Design review: a nanobody against a BON domain-containing protein

A loop tryptophan is the most distinctive residue of this site on the BON domain-containing protein from Desulfocurvibacter africanus. The site also takes in a short strand, neighboring loops and a helix that mixes charged and hydrophobic side chains. Every structure and binding outcome described here is computed, and none has been measured.

Target sequence: MNDEVKKLAAIIEHMTSMARKHAASHCELGWWVVLCGGALEPDDFDQRERMRERLVELVRELGIPLQEHVWVWDELNQAQLVVGRFPSYEQAMDKAELLSERIKNVCDGVAVRVMQELEEGRG

Starting nanobody: EVQLVESGGGLVQAGESLRLSCAASGSISGITRHGWYRQPPGKQREGVAAIHPFGGSYYAESVKGRFAISKANAKNTVYLQMNSLRPEDTAVYYCKVLLSYYRYWGQGTQVTVSS

Numbering runs sequentially along each chain, with no antibody scheme. In the starting model, the binder's CDR1 lies along target Glu68 and His69, CDR2 reaches target Trp73 and Phe45, and CDR3 meets the helix and the loop after it. Each step mutates the current lead, initially this starting nanobody, and is judged against it.

Step 1 combines R33G and Y104L, and the modelled interaction gets much weaker. Binder Arg33, in CDR1, forms a salt bridge with target Glu49 and rests against target Arg52 and Trp71, while Tyr104 in CDR3 has no lasting contact. The variant has no reliable placement on the target. Glycine removes the whole arginine side chain, a plausible cause, though Y104L may contribute.

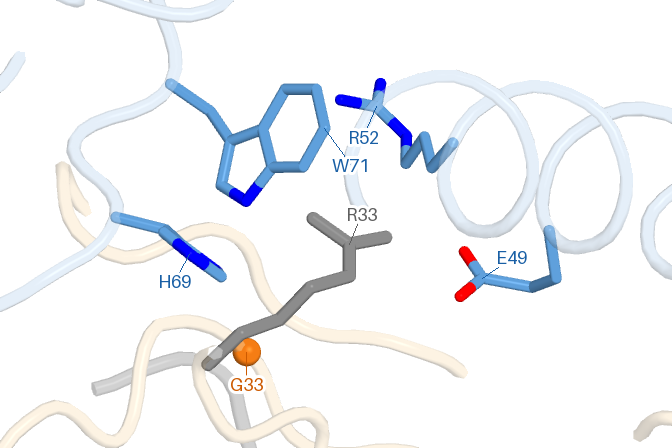
R33G beside target Glu49, Arg52 and Trp71, with the old side chain in gray, the new one in orange and target residues in blue. Only one of the repeated predictions is pictured each time, with dashes for its possible hydrogen bonds; the description keeps to bonds found in a majority of the models.

Step 2, I31N with R33Q, leaves the modelled interaction about as strong as before, and the current lead stays. In CDR1, Asn31 keeps isoleucine's backbone hydrogen bond with target His69 and its packing against Glu68, adding a hydrogen bond to that glutamate and contact with target Val70. Gln33 trades the salt bridge to target Glu49 for a hydrogen bond, shedding both arginine's packing and its like-charge approach to target Arg52. Gains and losses may cancel.

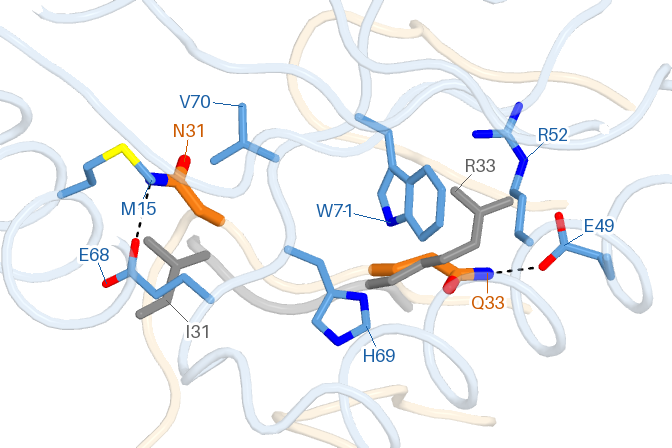
I31N and R33Q with target Glu49, Arg52, Glu68, His69 and Val70.

In step 3, R33W and S100W are strongly disfavored by the calculation. Binder Ser100, in CDR3, hydrogen bonds to the backbone of target Leu66 and uses its own backbone to bond to target His69. The tryptophans remove that hydroxyl and the Arg33 charge while adding considerable bulk. Crowding is possible, but no dependable complex emerges to show it.

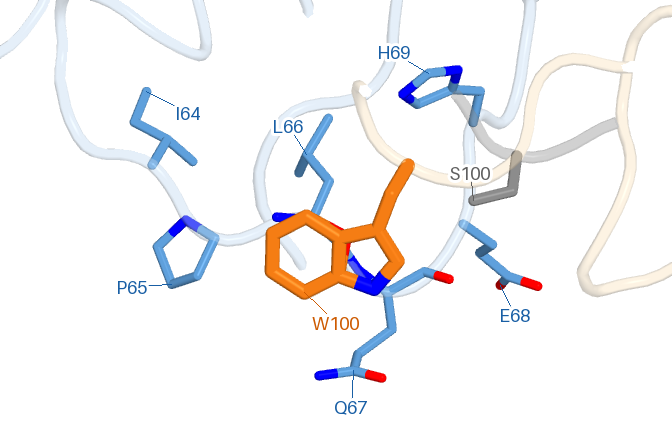
S100W beside the target loop from Ile64 to His69.

Step 4 introduces S27K and S29F, with no appreciable change in the modelled interaction. Neither CDR1 serine holds a steady contact. Lys27 gains none, and Phe29 only grazes target Gln67. These positions appear peripheral, and the mutations are not kept.

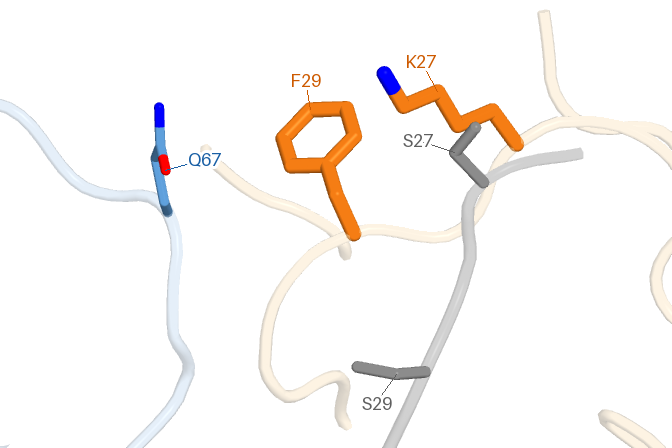
S27K and S29F near target Gln67, with the old binder laid onto the new pose.

With T32Y and H52F in step 5, the modelled interaction becomes far weaker. Binder Thr32 in CDR1 just brushes target His69, and His52 in CDR2 leans on target Trp73. The variant cannot be placed with confidence. Tyrosine may be too large for position 32, but the contacts do not settle which mutation is responsible.

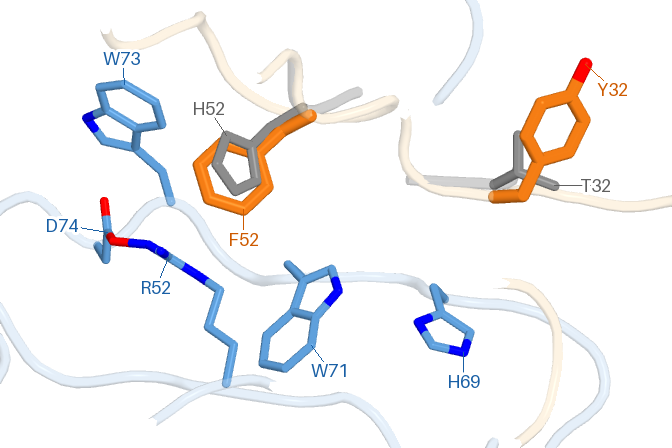
H52F and T32Y with target Arg52, His69, Trp71 and Trp73.

Step 6 pairs F54M with R103S and is heavily disfavored by the calculation. Binder Phe54, in CDR2, sits against target Trp32, Val70 and Glu120, while Arg103 in CDR3 makes a salt bridge with target Glu53. A flat ring and a charge pair disappear together, and without a trustworthy pose their costs cannot be separated.

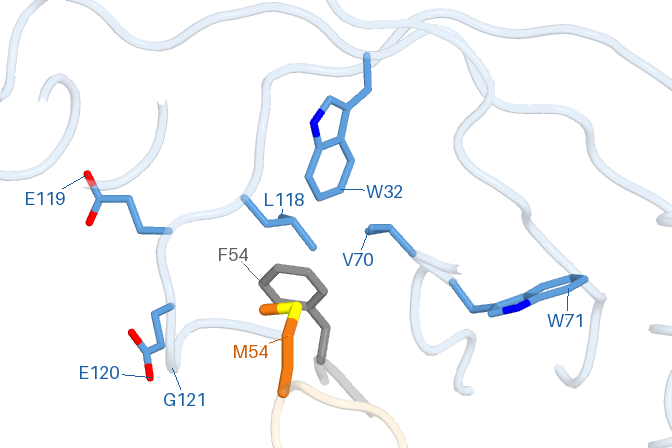
F54M near target Trp32, Val70 and Glu120, with the variant laid onto the earlier design's pose.

Step 7 brings Y58D and Y101T, and the modelled interaction gets weaker. Binder Tyr58, in CDR2, hydrogen bonds to the backbone of target Pro42 and Asp44 and lies against target Phe45 and Arg48. Asp58 instead makes salt bridges with target Arg48 and Arg52 and touches Phe45 and Trp73, although it comes near the like charge of target Glu49. In CDR3, Tyr101 covers target Val59, Arg60 and Leu66 and hydrogen bonds to the Ile64 backbone, whereas threonine reaches only Arg60. That loss may outweigh the new salt bridges.

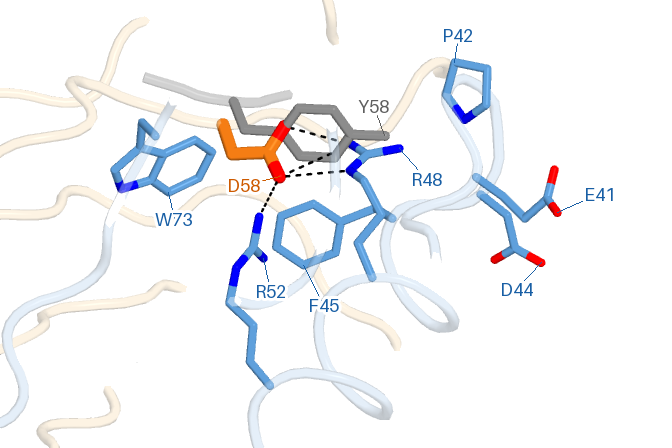
Y58D among target Pro42, Asp44, Phe45, Arg48, Arg52 and Trp73.

In step 8 the same positions take Y58F and Y101D, which the calculation strongly disfavors. Phenylalanine lacks the hydroxyl that Tyr58 offers to the target backbone, and aspartate puts a short, charged group where Tyr101 meets target Val59 and Leu66. Either could explain why no convincing pose is found.

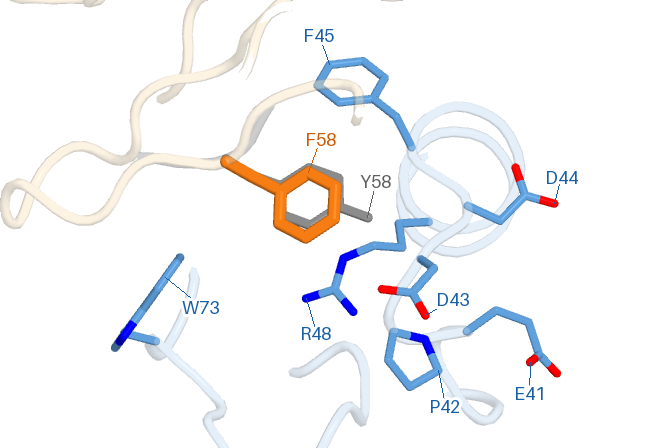
Y58F with target Pro42, Asp44, Phe45 and Arg48.

H52M and L99R, in step 9, make the modelled interaction much weaker. Methionine replaces the ring resting on target Trp73 with a flexible chain. Arginine adds length and charge in CDR3, where Leu99 only skims target Gln67 and His69. The resulting complex is too uncertain to reveal a cause.

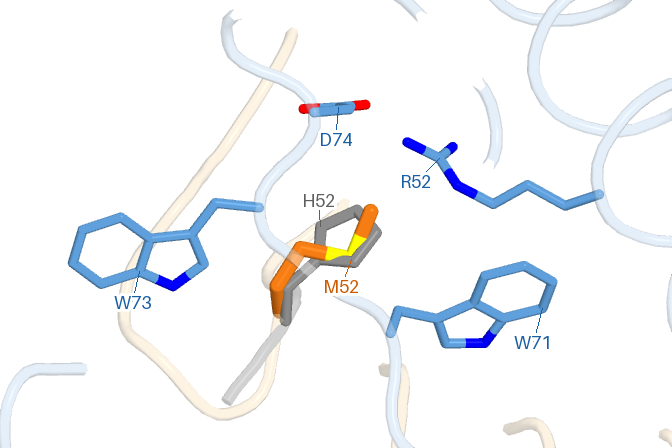
H52M beside target Arg52, Trp71 and Trp73.

Step 10 tries S100Q with Y104K, and the modelled interaction weakens sharply, leaving no credible pose. Glutamine is polar but may be too long to reproduce the close hydrogen bond from Ser100 to the backbone of target Leu66. Binder Tyr104 has no regular partner on the target, though it could help shape CDR3.

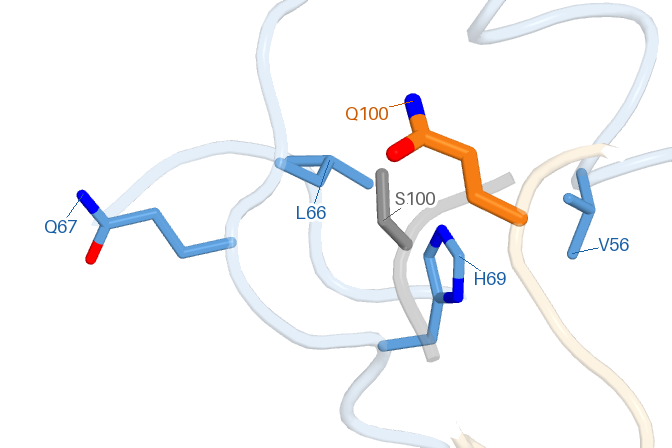
S100Q with target Val56, Leu66, Gln67 and His69.

Step 11, F54N with Y101L, is disfavored by a wide margin in the calculation. Asparagine offers little nonpolar surface to target Val70, where binder Phe54 rests, and leucine cannot make the Tyr101 side chain's hydrogen bond to target Ile64. Both explanations are inferred from the old contacts, since the variant's placement is unreliable. The starting nanobody is still the current lead.

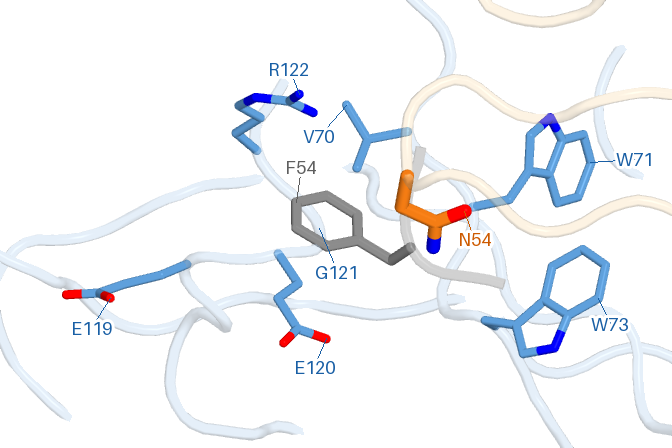
F54N near target Val70, Trp71, Glu120 and Gly121.

Step 12 joins H52F and Y58D, and the modelled interaction gets stronger. Where binder His52 touches only target Trp73, Phe52 spreads across target Arg52, Trp71 and Trp73, a surface of rings and a flat guanidinium group that suits an aromatic partner. Asp58 gives up tyrosine's hydrogen bonds to the target backbone for salt bridges with target Arg48 and Arg52, while contacting Phe45 and Trp73. Nearby, binder Tyr37 exchanges packing against target Phe45 for a hydrogen bond to Glu49. Binder Ala60 now meets that phenylalanine, and the backbone of binder Tyr59 bonds to target Arg48.

Both mutations enter the current lead, and neither can take the credit alone. Each appeared earlier in a disfavored pair, which now casts suspicion on their former partners, T32Y and Y101T.

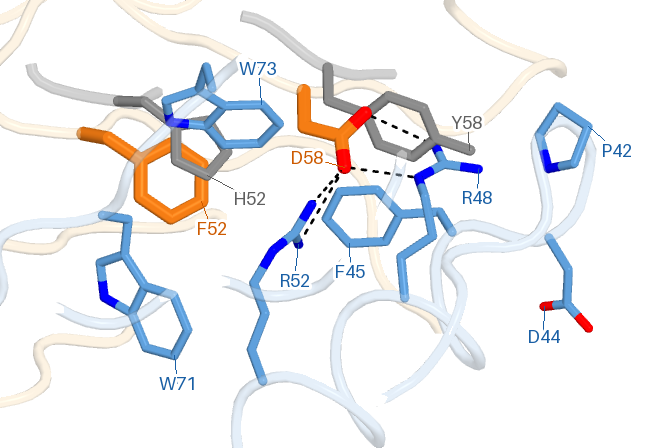
Y58D and H52F with target Phe45, Arg48, Arg52, Trp71 and Trp73.

In step 13, P53H and Y101M are disfavored by the calculation. In CDR2, Pro53 contacts target His69, whereas His53 contacts target Glu68. Met101 retains only target Arg60 among tyrosine's partners, and the backbone bond from binder Ser100 to target His69 also disappears. This suggests a looser CDR3, although removing the rigid proline may matter too.

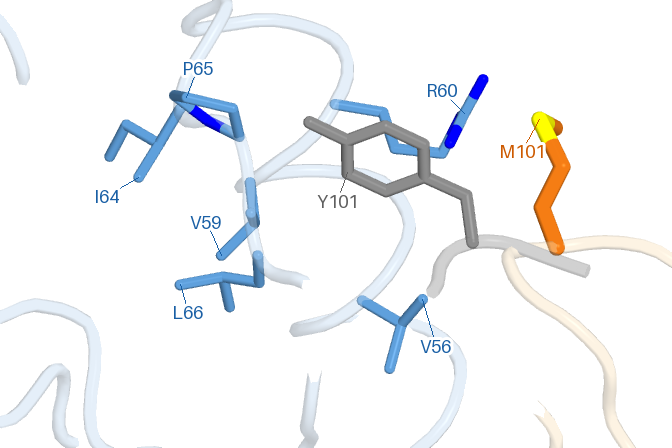
Y101M beside target Val59, Arg60, Ile64 and Leu66.

Step 14 makes R33E and Y101T, giving a far weaker modelled interaction. Glu33 faces target Glu49 with a like charge where arginine supplied a salt bridge. Thr101 touches only target Val56, abandoning the tyrosine's contacts, and binder Ser100 again loses its bond to target His69. Repulsion probably compounds the lost packing.

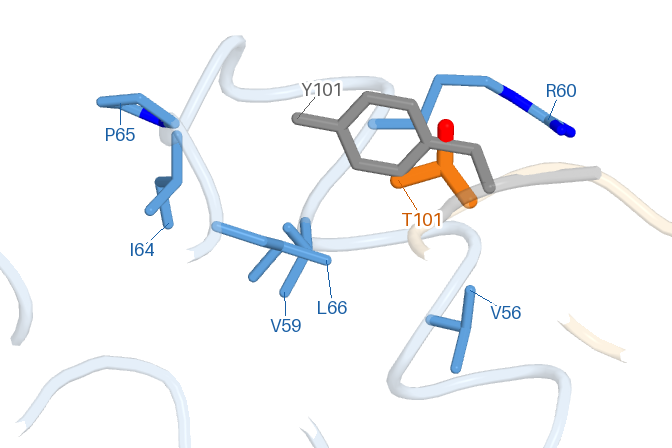
Y101T with target Val56, Val59, Arg60, Ile64 and Leu66.

Y59M and R103F, in step 15, are neither favored nor disfavored by the calculation and are not carried forward. Binder position 59, in CDR2, bonds to target Arg48 through its backbone, which methionine preserves. Phe103 lies against target Glu53 in place of the salt bridge, while binder Leu98 and Tyr102 gain contact with target Val56 and Arg60, respectively. The added packing may offset the missing charge pair.

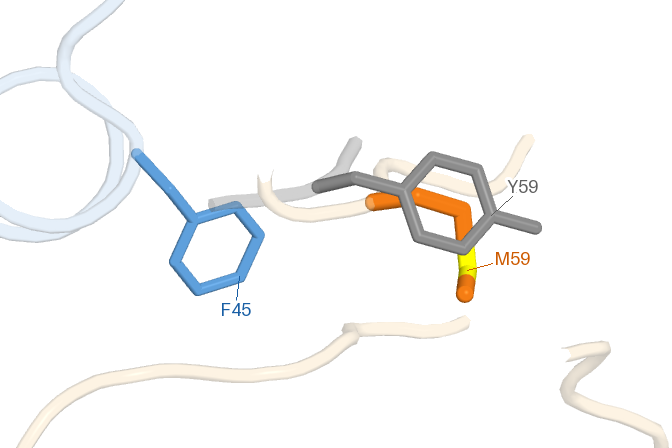
Y59M near target Phe45.

Step 16 uses F54I and Y101F, and the modelled interaction gets much weaker. Ile54 keeps target Val70 but exchanges target Glu120 for Glu68 and Gly121. Phe101 still meets target Val59 and Arg60 and adds Val56, yet loses target Leu66 and the hydrogen bond to Ile64. Hydrophobic contact alone seems insufficient, and the ring at 54, the hydroxyl at 101 or both may be needed.

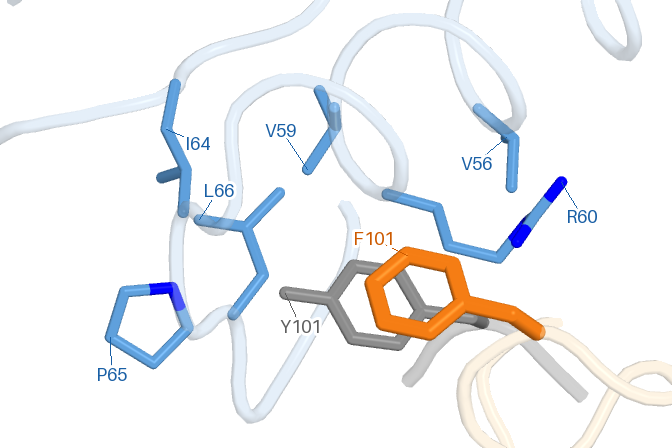
Y101F among target Val56, Val59, Arg60, Ile64 and Leu66.

After S100G and R103Y in step 17, the modelled interaction is essentially unchanged, and the current lead stands. Gly100 loses serine's hydrogen bonds and only brushes target Leu66 and His69. Tyr103 replaces the salt bridge with packing against target Glu53, and binder Leu98 and Tyr102 again reach target Val56 and Arg60. Small size may matter more than the hydroxyl at position 100, unless the new packing masks a loss.

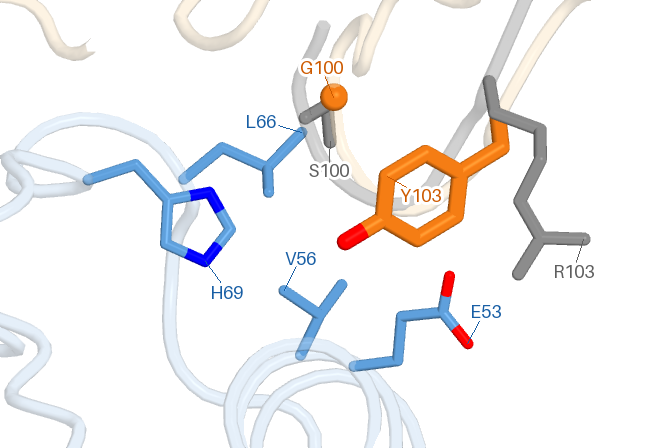
S100G and R103Y with target Glu53, Val56, Leu66 and His69.

Step 18 introduces T32S and G56S and is favored by the calculation. Binder Thr32 by now rests against target Glu68 and His69. Serine keeps those contacts and adds a hydrogen bond to the backbone of target Gln67, perhaps because its hydroxyl turns more freely without the methyl group. In CDR2, Gly56 hardly reaches target Trp73, whereas Ser56 both contacts it and hydrogen bonds to it. Binder Asp58 loses its contact with that tryptophan, and framework Glu61 gains a salt bridge with target Arg48. Both mutations join the current lead, their separate contributions unknown.

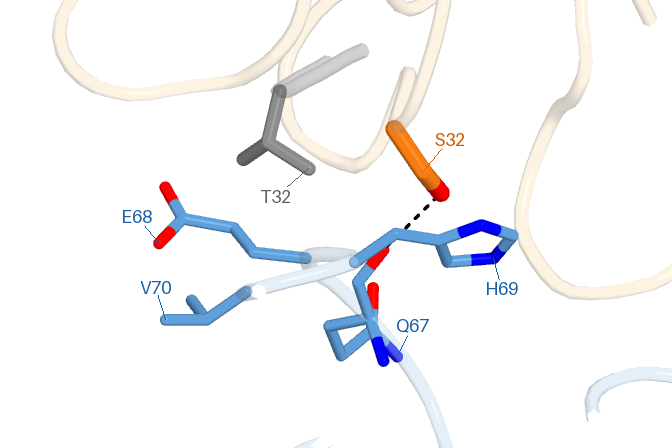
T32S beside target Gln67, Glu68, His69 and Val70.

With D58N and Y101S in step 19, the modelled interaction becomes far weaker. Asparagine keeps the shape of Asp58 but lacks the charge that pairs with target Arg48 and Arg52. Serine is probably too short to cover target Val56, Val59, Arg60 and Leu66 or reach the Ile64 backbone as Tyr101 does. No reliable pose remains, and either loss could be responsible.

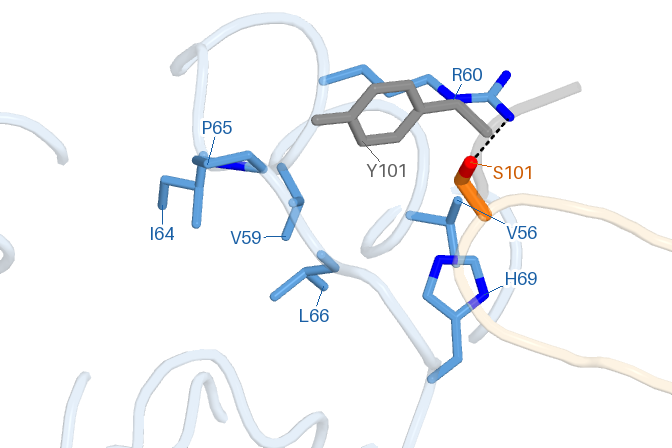
Y101S with target Val56, Val59, Arg60, Ile64 and Leu66.

The best design overall comes from step 18 and carries T32S, H52F, G56S and Y58D. Its modelled interaction is far stronger than that of the starting nanobody, although the interface is predicted with only moderate confidence.

Final nanobody: EVQLVESGGGLVQAGESLRLSCAASGSISGISRHGWYRQPPGKQREGVAAIFPFGSSDYAESVKGRFAISKANAKNTVYLQMNSLRPEDTAVYYCKVLLSYYRYWGQGTQVTVSS

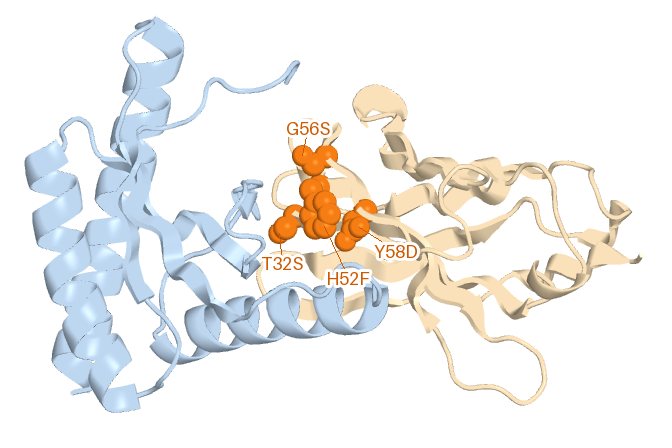
The whole final complex, with the target in pale blue, the binder in pale orange and the side chains that differ from the start as orange spheres.

The predictions favor a binder whose CDR2 matches the target's aromatic and basic patch. That means phenylalanine at binder position 52 against target Arg52, Trp71 and Trp73, together with aspartate at 58 to pair with target Arg48 and Arg52. They also favor serines at binder positions 32 and 56, where small hydroxyl-bearing side chains reach the target's Gln67 backbone and Trp73. Because every mutation comes with a partner, preferences at single positions remain inferences.

Among the original binder residues, the case for keeping Tyr101 is the most consistent. Its ring covers the target's helix and adjoining loop while its hydroxyl reaches the backbone, and every pair that replaces it is disfavored. The calculations likewise support keeping Phe54 against target Val70 and Glu120, a hydrogen bond donor such as arginine or glutamine at 33 facing target Glu49, and a small residue at 100. Binder positions 27, 29, 31 and 59 accept the mutations tried, and 103 accepts an aromatic ring, all without net gain. The predictions argue against long or bulky side chains at 32 and 100, glycine, tryptophan or a negative charge at 33, and giving up Phe54 or Tyr101.